Student: Which surface of the target, the nickel-type superoxide dismutase maturation protease from Cyanophyceae, does this antibody Fv cover?

Target: MKLRLKLRRDWKEIGLWTLGKRWRFRVTGNSMLPTLHSGEDVLVCPIPRTVKIFPGEIIICRHPQRPSIRLVKRVTEAFYDGSCYVLSDNECEGSDSRSFGVVARELIIGKVTSRLI

Starting design: VH: EVQLVQSGAEVKKPGSSVKVSCKASGGSFRTGVFSWVRQAPGQGLEWMGAIFVRVGYTNYAQKFQGRVTITADESTSTAYMELSSLRSEDTAVYYCARVSFSSFAALYWGQGTLVTVSS VL: NFMLTQPHSVSESPGKTVTISCTRSSGSFSRDDVQWYQQRPGSAPTTVIYEGNKRPSGVPDRFSGSIDSSSNSASLTISGLKTEDEADYYCQSIDDDDFTLVFGGGTKLTVL

Folding the sequences together gives this model.
Amino acid sequence: MKLRLKLRRDWKEIGLWTLGKRWRFRVTGNSMLPTLHSGEDVLVCPIPRTVKIFPGEIIICRHPQRPSIRLVKRVTEAFYDGSCYVLSDNECEGSDSRSFGVVARELIIGKVTSRLI
Amino acid sequence: EVQLVQSGAEVKKPGSSVKVSCKASGGSFRTGVFSWVRQAPGQGLEWMGAIFVRVGYTNYAQKFQGRVTITADESTSTAYMELSSLRSEDTAVYYCARVSFSSFAALYWGQGTLVTVSS
Amino acid sequence: NFMLTQPHSVSESPGKTVTISCTRSSGSFSRDDVQWYQQRPGSAPTTVIYEGNKRPSGVPDRFSGSIDSSSNSASLTISGLKTEDEADYYCQSIDDDDFTLVFGGGTKLTVL
């Protein structure tokens, strides 16, 4: 199975943003290097419970132990109950499922669909 | 029914700037996307850039990057295009257009604004 | 970055069919990414085809659009040609790499 997430500008996504169907998320920190740099904006789509999350996708989730903190991570495994095992793209950043385990579905708040740069 | 009415013709000196307005009526201005396209005498259509009004996102053709600024004023339902450092080759008719989100198709066009750059 | 190439002019008699081509220099057309505009002398452009093959309200069904992937070209076809169809025609597509719009050079249609 080939799952390819091409994270780039997409004028259809900008249109969906202007219609209120996307929200902007500012990336902070270095956990998604080299894919996403601190200070970059991405567009995020809500994920209805009926929509599957696939390995290779980038998601926004709440930290399982500190839910006021929002994280951007890559899904490496998605389970049938909607939970995900997530990793930082930056191998040196271990604040991901290696330290806090799987992310329950209710903590997953959206899927990154495009970048603004 | 969307209608786009542009400001009148202008004569400008080289090195100056011009700001063309495009007043929209009908439809929802806030959720609109507006392109600017120019046409030099006897020439084809050339895309300059666009604005997504609600979110303020702009994108410009590389040729005009650094010289063009596209803005929108929701209170007056008016889009603007400003071109700076004018040269004689900027003499053209400048069109605004309201475009669709799905294909960037220009479904409604303004009447055009002639800008003449002469010394 | 790509260019859209159109013939400079085409001509045909009333009642006949004409096809105007639009060839993309690199990459492939998406079916949704091709528009066609008509411009009569002294007038602003108007849209005759959008999203590859759709017609706006008021555009007669004798206007049609298509994409030929083998030649990497889009076509505007006008059947039952009328003298009022005499105009310049422009194709337009999207450059996803630059996030920009690209116009073809335009085609003058003469109806003899």
């Amino acid at each position: 199975m080939k799952l390819r997430l091409k994270l780039r500008r997409d004028w259809k996504e900008i249109g969906l943003w202007t219609l209120g169907k996307r929200w902007r998320f500012r990336v902070t920190g270095n956990s998604m290097l080299p894919t996403l740099h601190s200070g970059e904006d991405v567009l995020v789509c809500p994920i209805p419970r009926t929509v599957k999350i696939f390995p290779g996708e980038i998601i926004i989730c709440r930290h399982p132990q500190r839910p006021s903190i929002r994280l951007v991570k890559r899904v490496t495994e998605a389970f049938y109950d909607g939970s995900c095992y997530v990793l930082s793209d930056n191998e040196c950043e271990g604040s991901d499922s290696r330290s806090f385990g799987v992310v329950a579905r209710e903590l997953i708040i959206g899927k990154v669909t495009s970048r603004l740069i | 029914e969307v209608q786009l009415v542009q400001s009148g013709a202008e004569v400008k000196k080289p090195g100056s700037s011009v700001k063309v307005s495009c007043k929209a009526s009908g439809g929802s201005f806030r959720t609109g996307v507006f392109s600017w396209v120019r046409q030099a005498p006897g020439q084809g259509l050339e895309w300059m850039g666009a604005i997504f009004v609600r979110v303020g996102y702009t994108n410009y053709a590389q040729k005009f990057q650094g010289r063009v600024t596209i803005t929108a004023d929701e209170s007056t339902s008016t889009a603007y295009m400003e071109l700076s450092s004018l040269r004689s080759e900027d003499t053209a008719v400048y069109y605004c257009a309201r475009v669709s989100f799905s294909s960037f198709a220009a479904l409604y066009w303004g009447q055009g604004t002639l800008v003449t750059v002469s010394s | 970055n790509f260019m859209l190439t159109q013939p400079h002019s085409v001509s045909e008699s009333p009642g006949k069919t004409v096809t105007i081509s639009c060839t993309r220099s690199s990459g492939s057309f998406s079916r949704d990414d091709v528009q066609w505009y008509q411009q009569r002398p002294g007038s602003a452009p108007t849209t005759v085809i959008y999203e590859g093959n759709k017609r706006p309200s008021g555009v007669p069904d004798r206007f049609s659009g298509s994409i030929d992937s083998s030649s990497n070209s889009a076509s505007l076809t006008i059947s039952g040609l009328k003298t009022e169809d005499e105009a310049d025609y422009y194709c337009q597509s999207i450059d996803d790499d630059d996030f920009t719009l690209v116009f073809g050079g335009g085609t003058k249609l003469t109806v003899l």

Tutor: It covers a largely hydrophobic helix near the N-terminus and neighbouring loop residues. All structures and binding outcomes here are computed predictions, not measurements. H: and L: mark the binder's heavy and light chains, target residues have no prefix, and numbering is sequential along each chain. Each trial mutates the reference, the best design so far.

Student: What does H:Asn59→Leu do in CDR-H2?

Tutor: It is predicted to bind more tightly and becomes the reference. Asparagine hydrogen-bonds to Arg9, whereas leucine only grazes it, and H:Phe52 and H:Val55 lose contact with Thr18. A nonpolar side chain may suit these surroundings, but the contacts don't explain the gain.

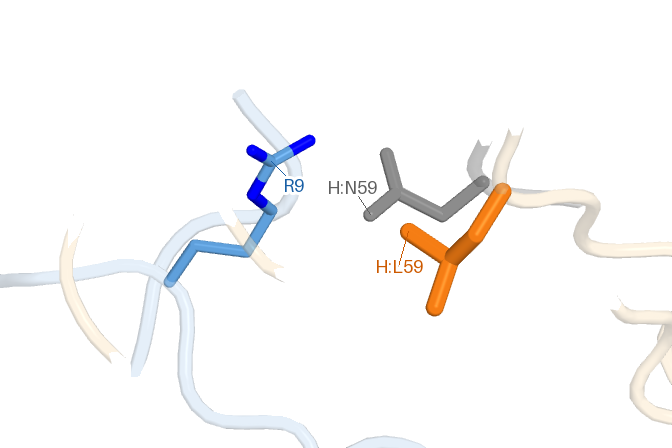
H:Asn59→Leu beside Arg9, with the old side chain gray, the new one orange and target residues blue. Dashes in these pictures mark polar contacts in a single prediction; the text goes by what most predictions agree on, which may be fewer bonds.

Student: And H:Arg54→Leu, in the same loop?

Tutor: That is expected to reduce affinity, so arginine stays. Both residues rest against Thr18, but leucine cannot reproduce arginine's hydrogen bonds to the backbone of Trp17 and Thr18, which may secure the end of the helix. H:Thr31 also loses Leu19.

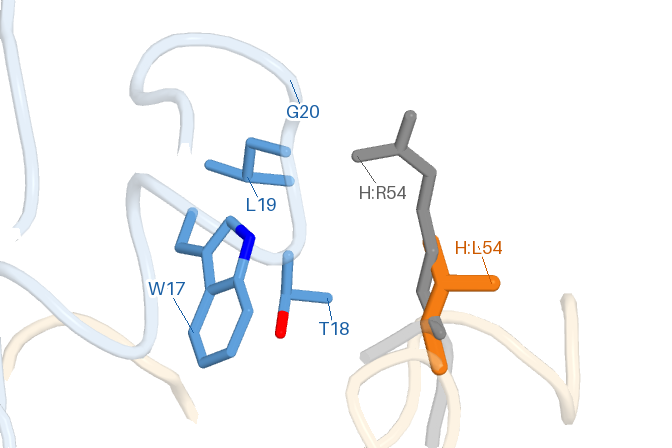
H:Arg54→Leu with Trp17, Thr18, Leu19 and Gly20.

Student: How does H:Tyr57→Trp fare in CDR-H2?

Tutor: It is predicted to bind far more weakly and is dropped. Tyrosine lies against Ile14, Trp17 and Leu116 while hydrogen-bonding to Arg9 and the Leu116 backbone. The mutant cannot be placed reliably on the target, so we can only infer that a larger ring without the hydroxyl fits poorly.

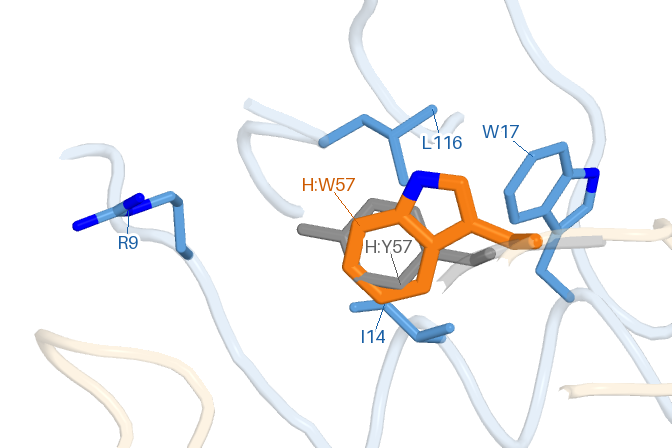
H:Tyr57→Trp with Arg9, Ile14, Trp17 and Leu116.

Student: What about nearby H:Val55→Lys?

Tutor: This mutation is expected to reduce affinity sharply, so valine remains. Valine sits against Trp17, while lysine leaves the binding arrangement uncertain. A long, charged side chain probably substitutes badly for a compact hydrophobic one here.

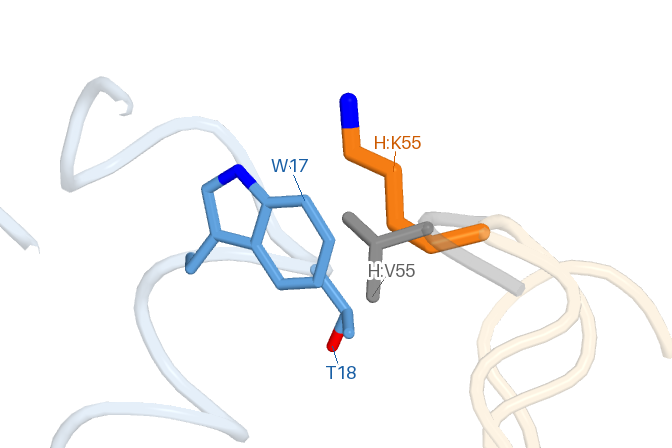
H:Val55→Lys with Trp17 and Thr18.

Student: In CDR-L3, what comes of L:Asp96→Lys?

Tutor: Predicted affinity is about the same, and the reference stands. Lysine leans on Trp11, which aspartate only brushes, and H:Phe52, H:Arg54 and H:Val55 gain contacts with Thr18. Added contacts need not bring a benefit, and either charge seems tolerated.

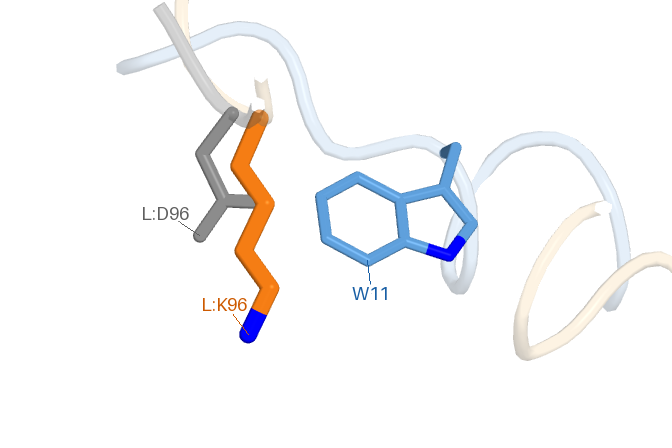
L:Asp96→Lys beside Trp11.

Student: And H:Phe104→Ile in CDR-H3?

Tutor: It is expected to leave affinity roughly unchanged and is not kept. Isoleucine meets Trp11 as phenylalanine does, and the same CDR-H2 contacts with Thr18 appear. An aromatic ring seems unnecessary at this position.

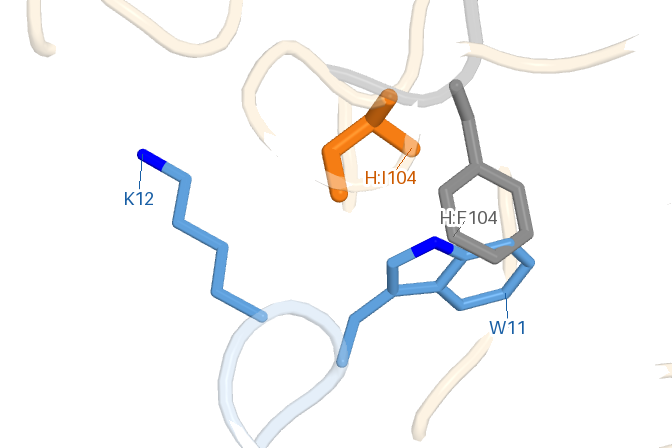
H:Phe104→Ile with Trp11 and Lys12.

Student: What happens with H:Phe52→Trp in CDR-H2?

Tutor: The variant is predicted to bind much more weakly, so phenylalanine stays. Phenylalanine covers Ile14 and Gly15, whereas tryptophan touches Trp11 and Ile14. H:Thr31 loses Leu19, and H:Tyr57 loses its hydrogen bond to Arg9. Glycine lets a ring approach the helix closely, and the bulkier indole may not fit that spot.

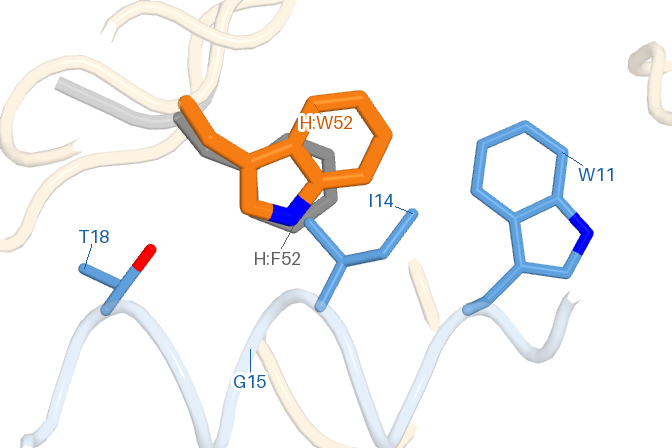
H:Phe52→Trp with Trp11, Ile14, Gly15 and Thr18.

Student: How about L:Phe99→Arg in CDR-L3?

Tutor: It is expected to reduce affinity and is set aside. Phenylalanine lies along Arg9, Asp10 and Trp11. Arginine reaches Ile117 and hydrogen-bonds to its backbone, but leaves Asp10 and Trp11 and brings positive charge against Arg9, which loses its bond with H:Tyr57. Repulsion and lost packing plausibly outweigh the gains, including renewed CDR-H2 contacts with Thr18.

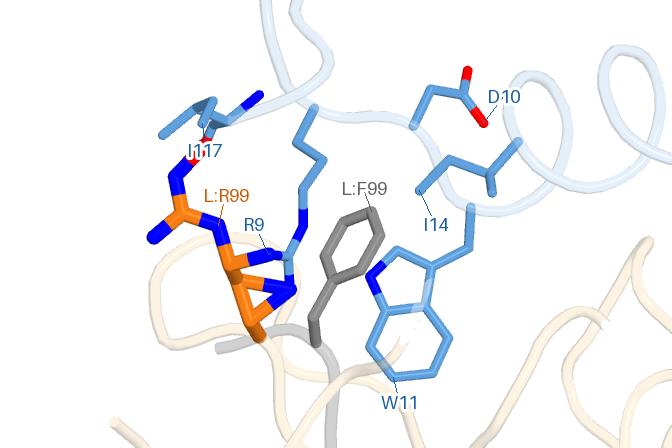
L:Phe99→Arg with Arg9, Asp10, Trp11, Ile14 and Ile117.

Student: What does H:Tyr57→His do?

Tutor: It is predicted to bind far more weakly, and tyrosine is retained. As with tryptophan, no dependable bound structure emerges. Neither a larger nor a smaller ring substitutes, suggesting that the site needs both tyrosine's hydrophobic face and its hydrogen-bonding reach.

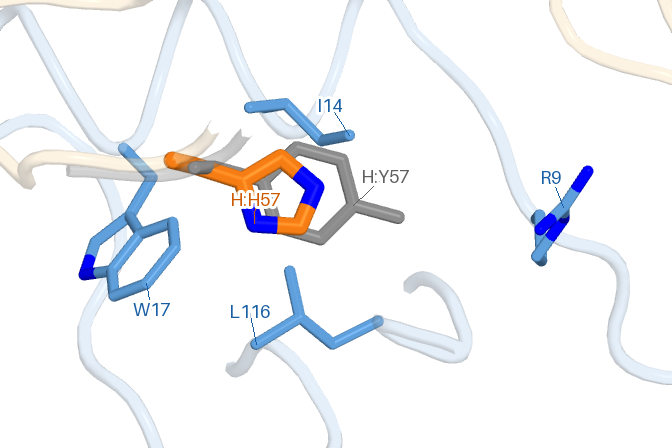
H:Tyr57→His with Arg9, Ile14, Trp17 and Leu116.

Student: And H:Phe104→Pro?

Tutor: This is expected to enhance affinity greatly, and it becomes the reference. Proline keeps the contact with Trp11, and H:Val33 in CDR-H1 now joins it. At Thr18, H:Phe52 gains contact and H:Arg54 exchanges one hydrogen bond for another. Proline's small, rigid ring may shape the loop so that Trp11 settles in more snugly.

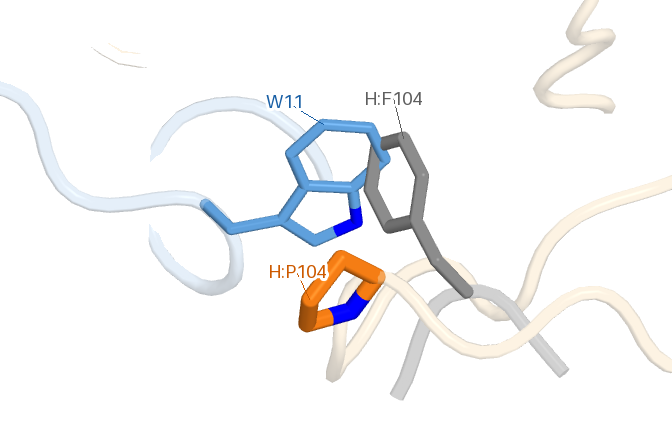
H:Phe104→Pro beside Trp11.

Student: What about H:Phe101→Leu, also in CDR-H3?

Tutor: It is predicted to bind more tightly and is carried forward. Phenylalanine touches Gly15, Leu16 and Leu19; leucine trades Leu16 for Thr18, where H:Phe52 loses its packing and H:Arg54 a backbone hydrogen bond. The branched side chain may follow this end of the helix better.

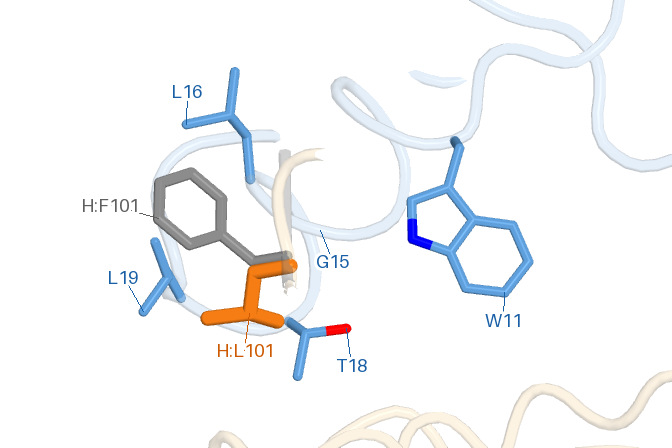
H:Phe101→Leu with Trp11, Gly15, Leu16, Thr18 and Leu19.

Student: How does L:Asp97→Ile fare in CDR-L3?

Tutor: Predicted binding hardly changes, so aspartate stays. Both side chains merely skim Arg9, apparently too loosely for their charge to matter.

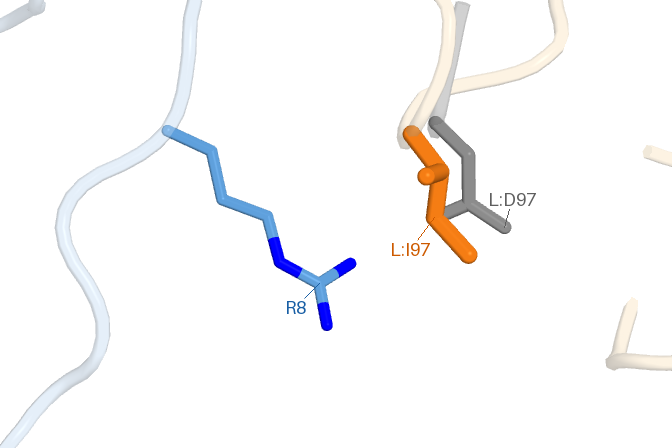
L:Asp97→Ile beside Arg8.

Student: What follows from H:Pro104→Ile?

Tutor: The mutation is expected to reduce affinity, so proline remains. Isoleucine still touches Trp11, but the hydrogen bond between the H:Ser100 backbone and Trp11 disappears. That fits the idea that proline organizes the loop.

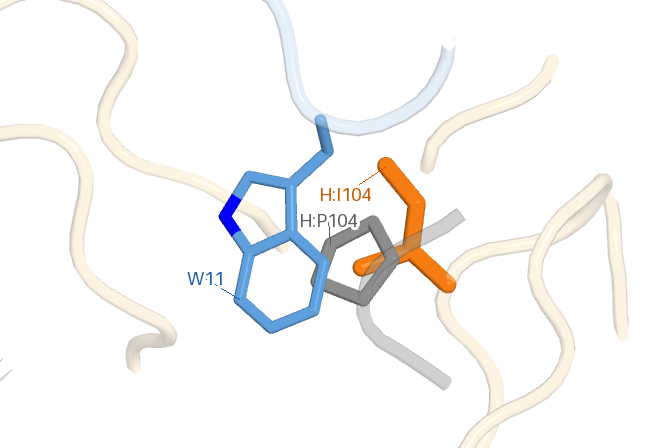
H:Pro104→Ile beside Trp11.

Student: And H:Pro104→Trp?

Tutor: It is predicted to bind much more weakly and is discarded. The new ring contacts Trp11, but H:Val33 and H:Val99 no longer do, and the H:Ser100 hydrogen bond goes too. The bulk probably crowds the space that receives Trp11.

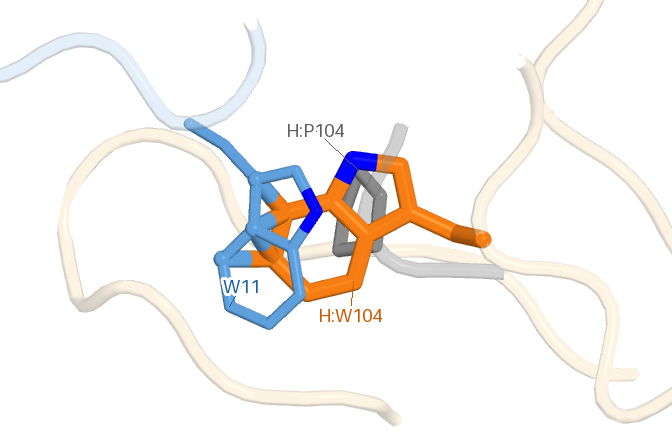
H:Pro104→Trp beside Trp11.

Student: What does H:Ser102→Leu do in that loop?

Tutor: Expected affinity is similar, leaving the reference unchanged. Serine lightly touches Trp11 and Lys12, while leucine lies against Lys12 and Leu16. Meanwhile H:Thr31 loses Leu19 and L:Ile94 loses Trp11, so gains and losses may cancel.

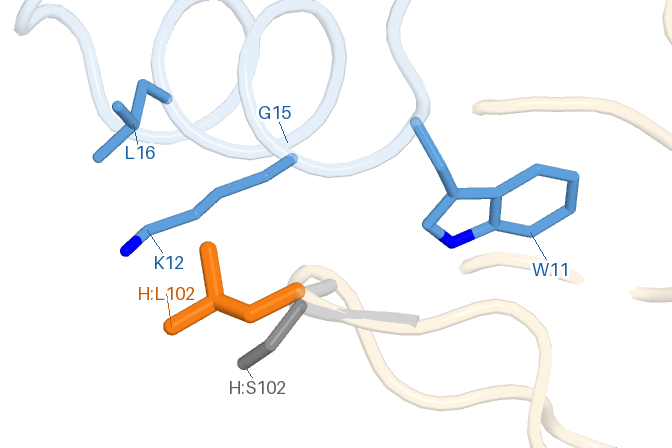
H:Ser102→Leu with Trp11, Lys12, Gly15 and Leu16.

Student: How about L:Ile94→Phe in CDR-L3?

Tutor: It is predicted to bind about as tightly and is not adopted. Either hydrophobic side chain meets Trp11, suggesting some room here, although the L:Asp98 backbone loses a hydrogen bond to Arg9.

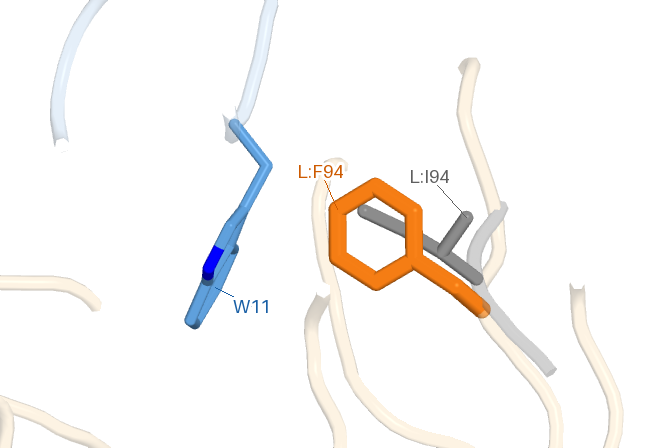
L:Ile94→Phe beside Trp11.

Student: And L:Asp97→Leu?

Tutor: No real change in affinity is expected, and aspartate is kept. Like aspartate and isoleucine, leucine scarcely reaches Arg9, consistent with a peripheral position.

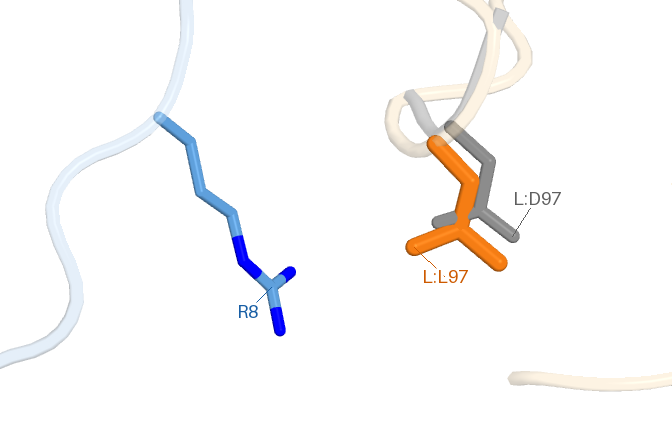
L:Asp97→Leu beside Arg8.

Student: Which design comes out best overall?

Tutor: The one carrying H:Asn59→Leu, H:Phe104→Pro and H:Phe101→Leu, which is predicted to bind far more tightly than the start.

Final design: VH: EVQLVQSGAEVKKPGSSVKVSCKASGGSFRTGVFSWVRQAPGQGLEWMGAIFVRVGYTLYAQKFQGRVTITADESTSTAYMELSSLRSEDTAVYYCARVSLSSPAALYWGQGTLVTVSS VL: NFMLTQPHSVSESPGKTVTISCTRSSGSFSRDDVQWYQQRPGSAPTTVIYEGNKRPSGVPDRFSGSIDSSSNSASLTISGLKTEDEADYYCQSIDDDDFTLVFGGGTKLTVL

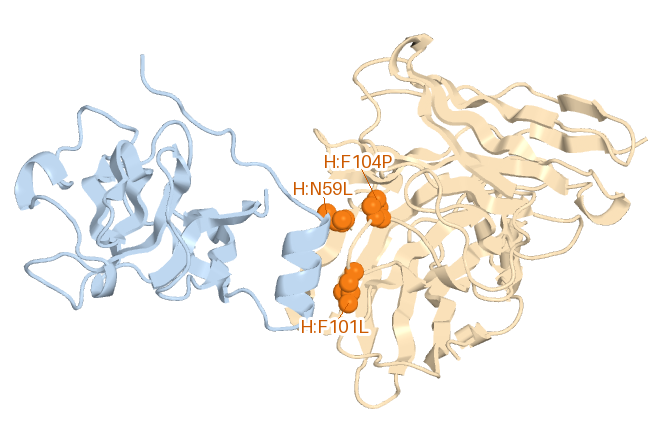
The whole final complex, with the target pale blue, the binder pale orange and side chains that differ from the start as orange spheres.

Student: So what does this target want from a binder?

Tutor: The predictions favor a close-fitting hydrophobic pocket for Trp11. In the final design, H:Val33, H:Phe52, H:Leu59, H:Val99, H:Pro104, L:Ile94, L:Phe99 and L:Leu101 line it, with backbone hydrogen bonds from H:Ser100 and H:Ser103. Compact proline is preferred at H:104, and leucine over asparagine at H:59.

Along the helix, they favor phenylalanine at H:52 over Ile14 and Gly15, valine at H:55 against Trp17, arginine at H:54 beside Thr18, and leucine at H:101 reaching Leu19. Tyrosine at H:57 bridges the helix and the Leu116 backbone.

They argue against tryptophan at H:52 or H:104, exchanging the H:Tyr57 ring, leucine at H:54, and positive charge at H:55 or L:99. Extra hydrophobic bulk at H:102, L:94 or L:97 brings no predicted advantage.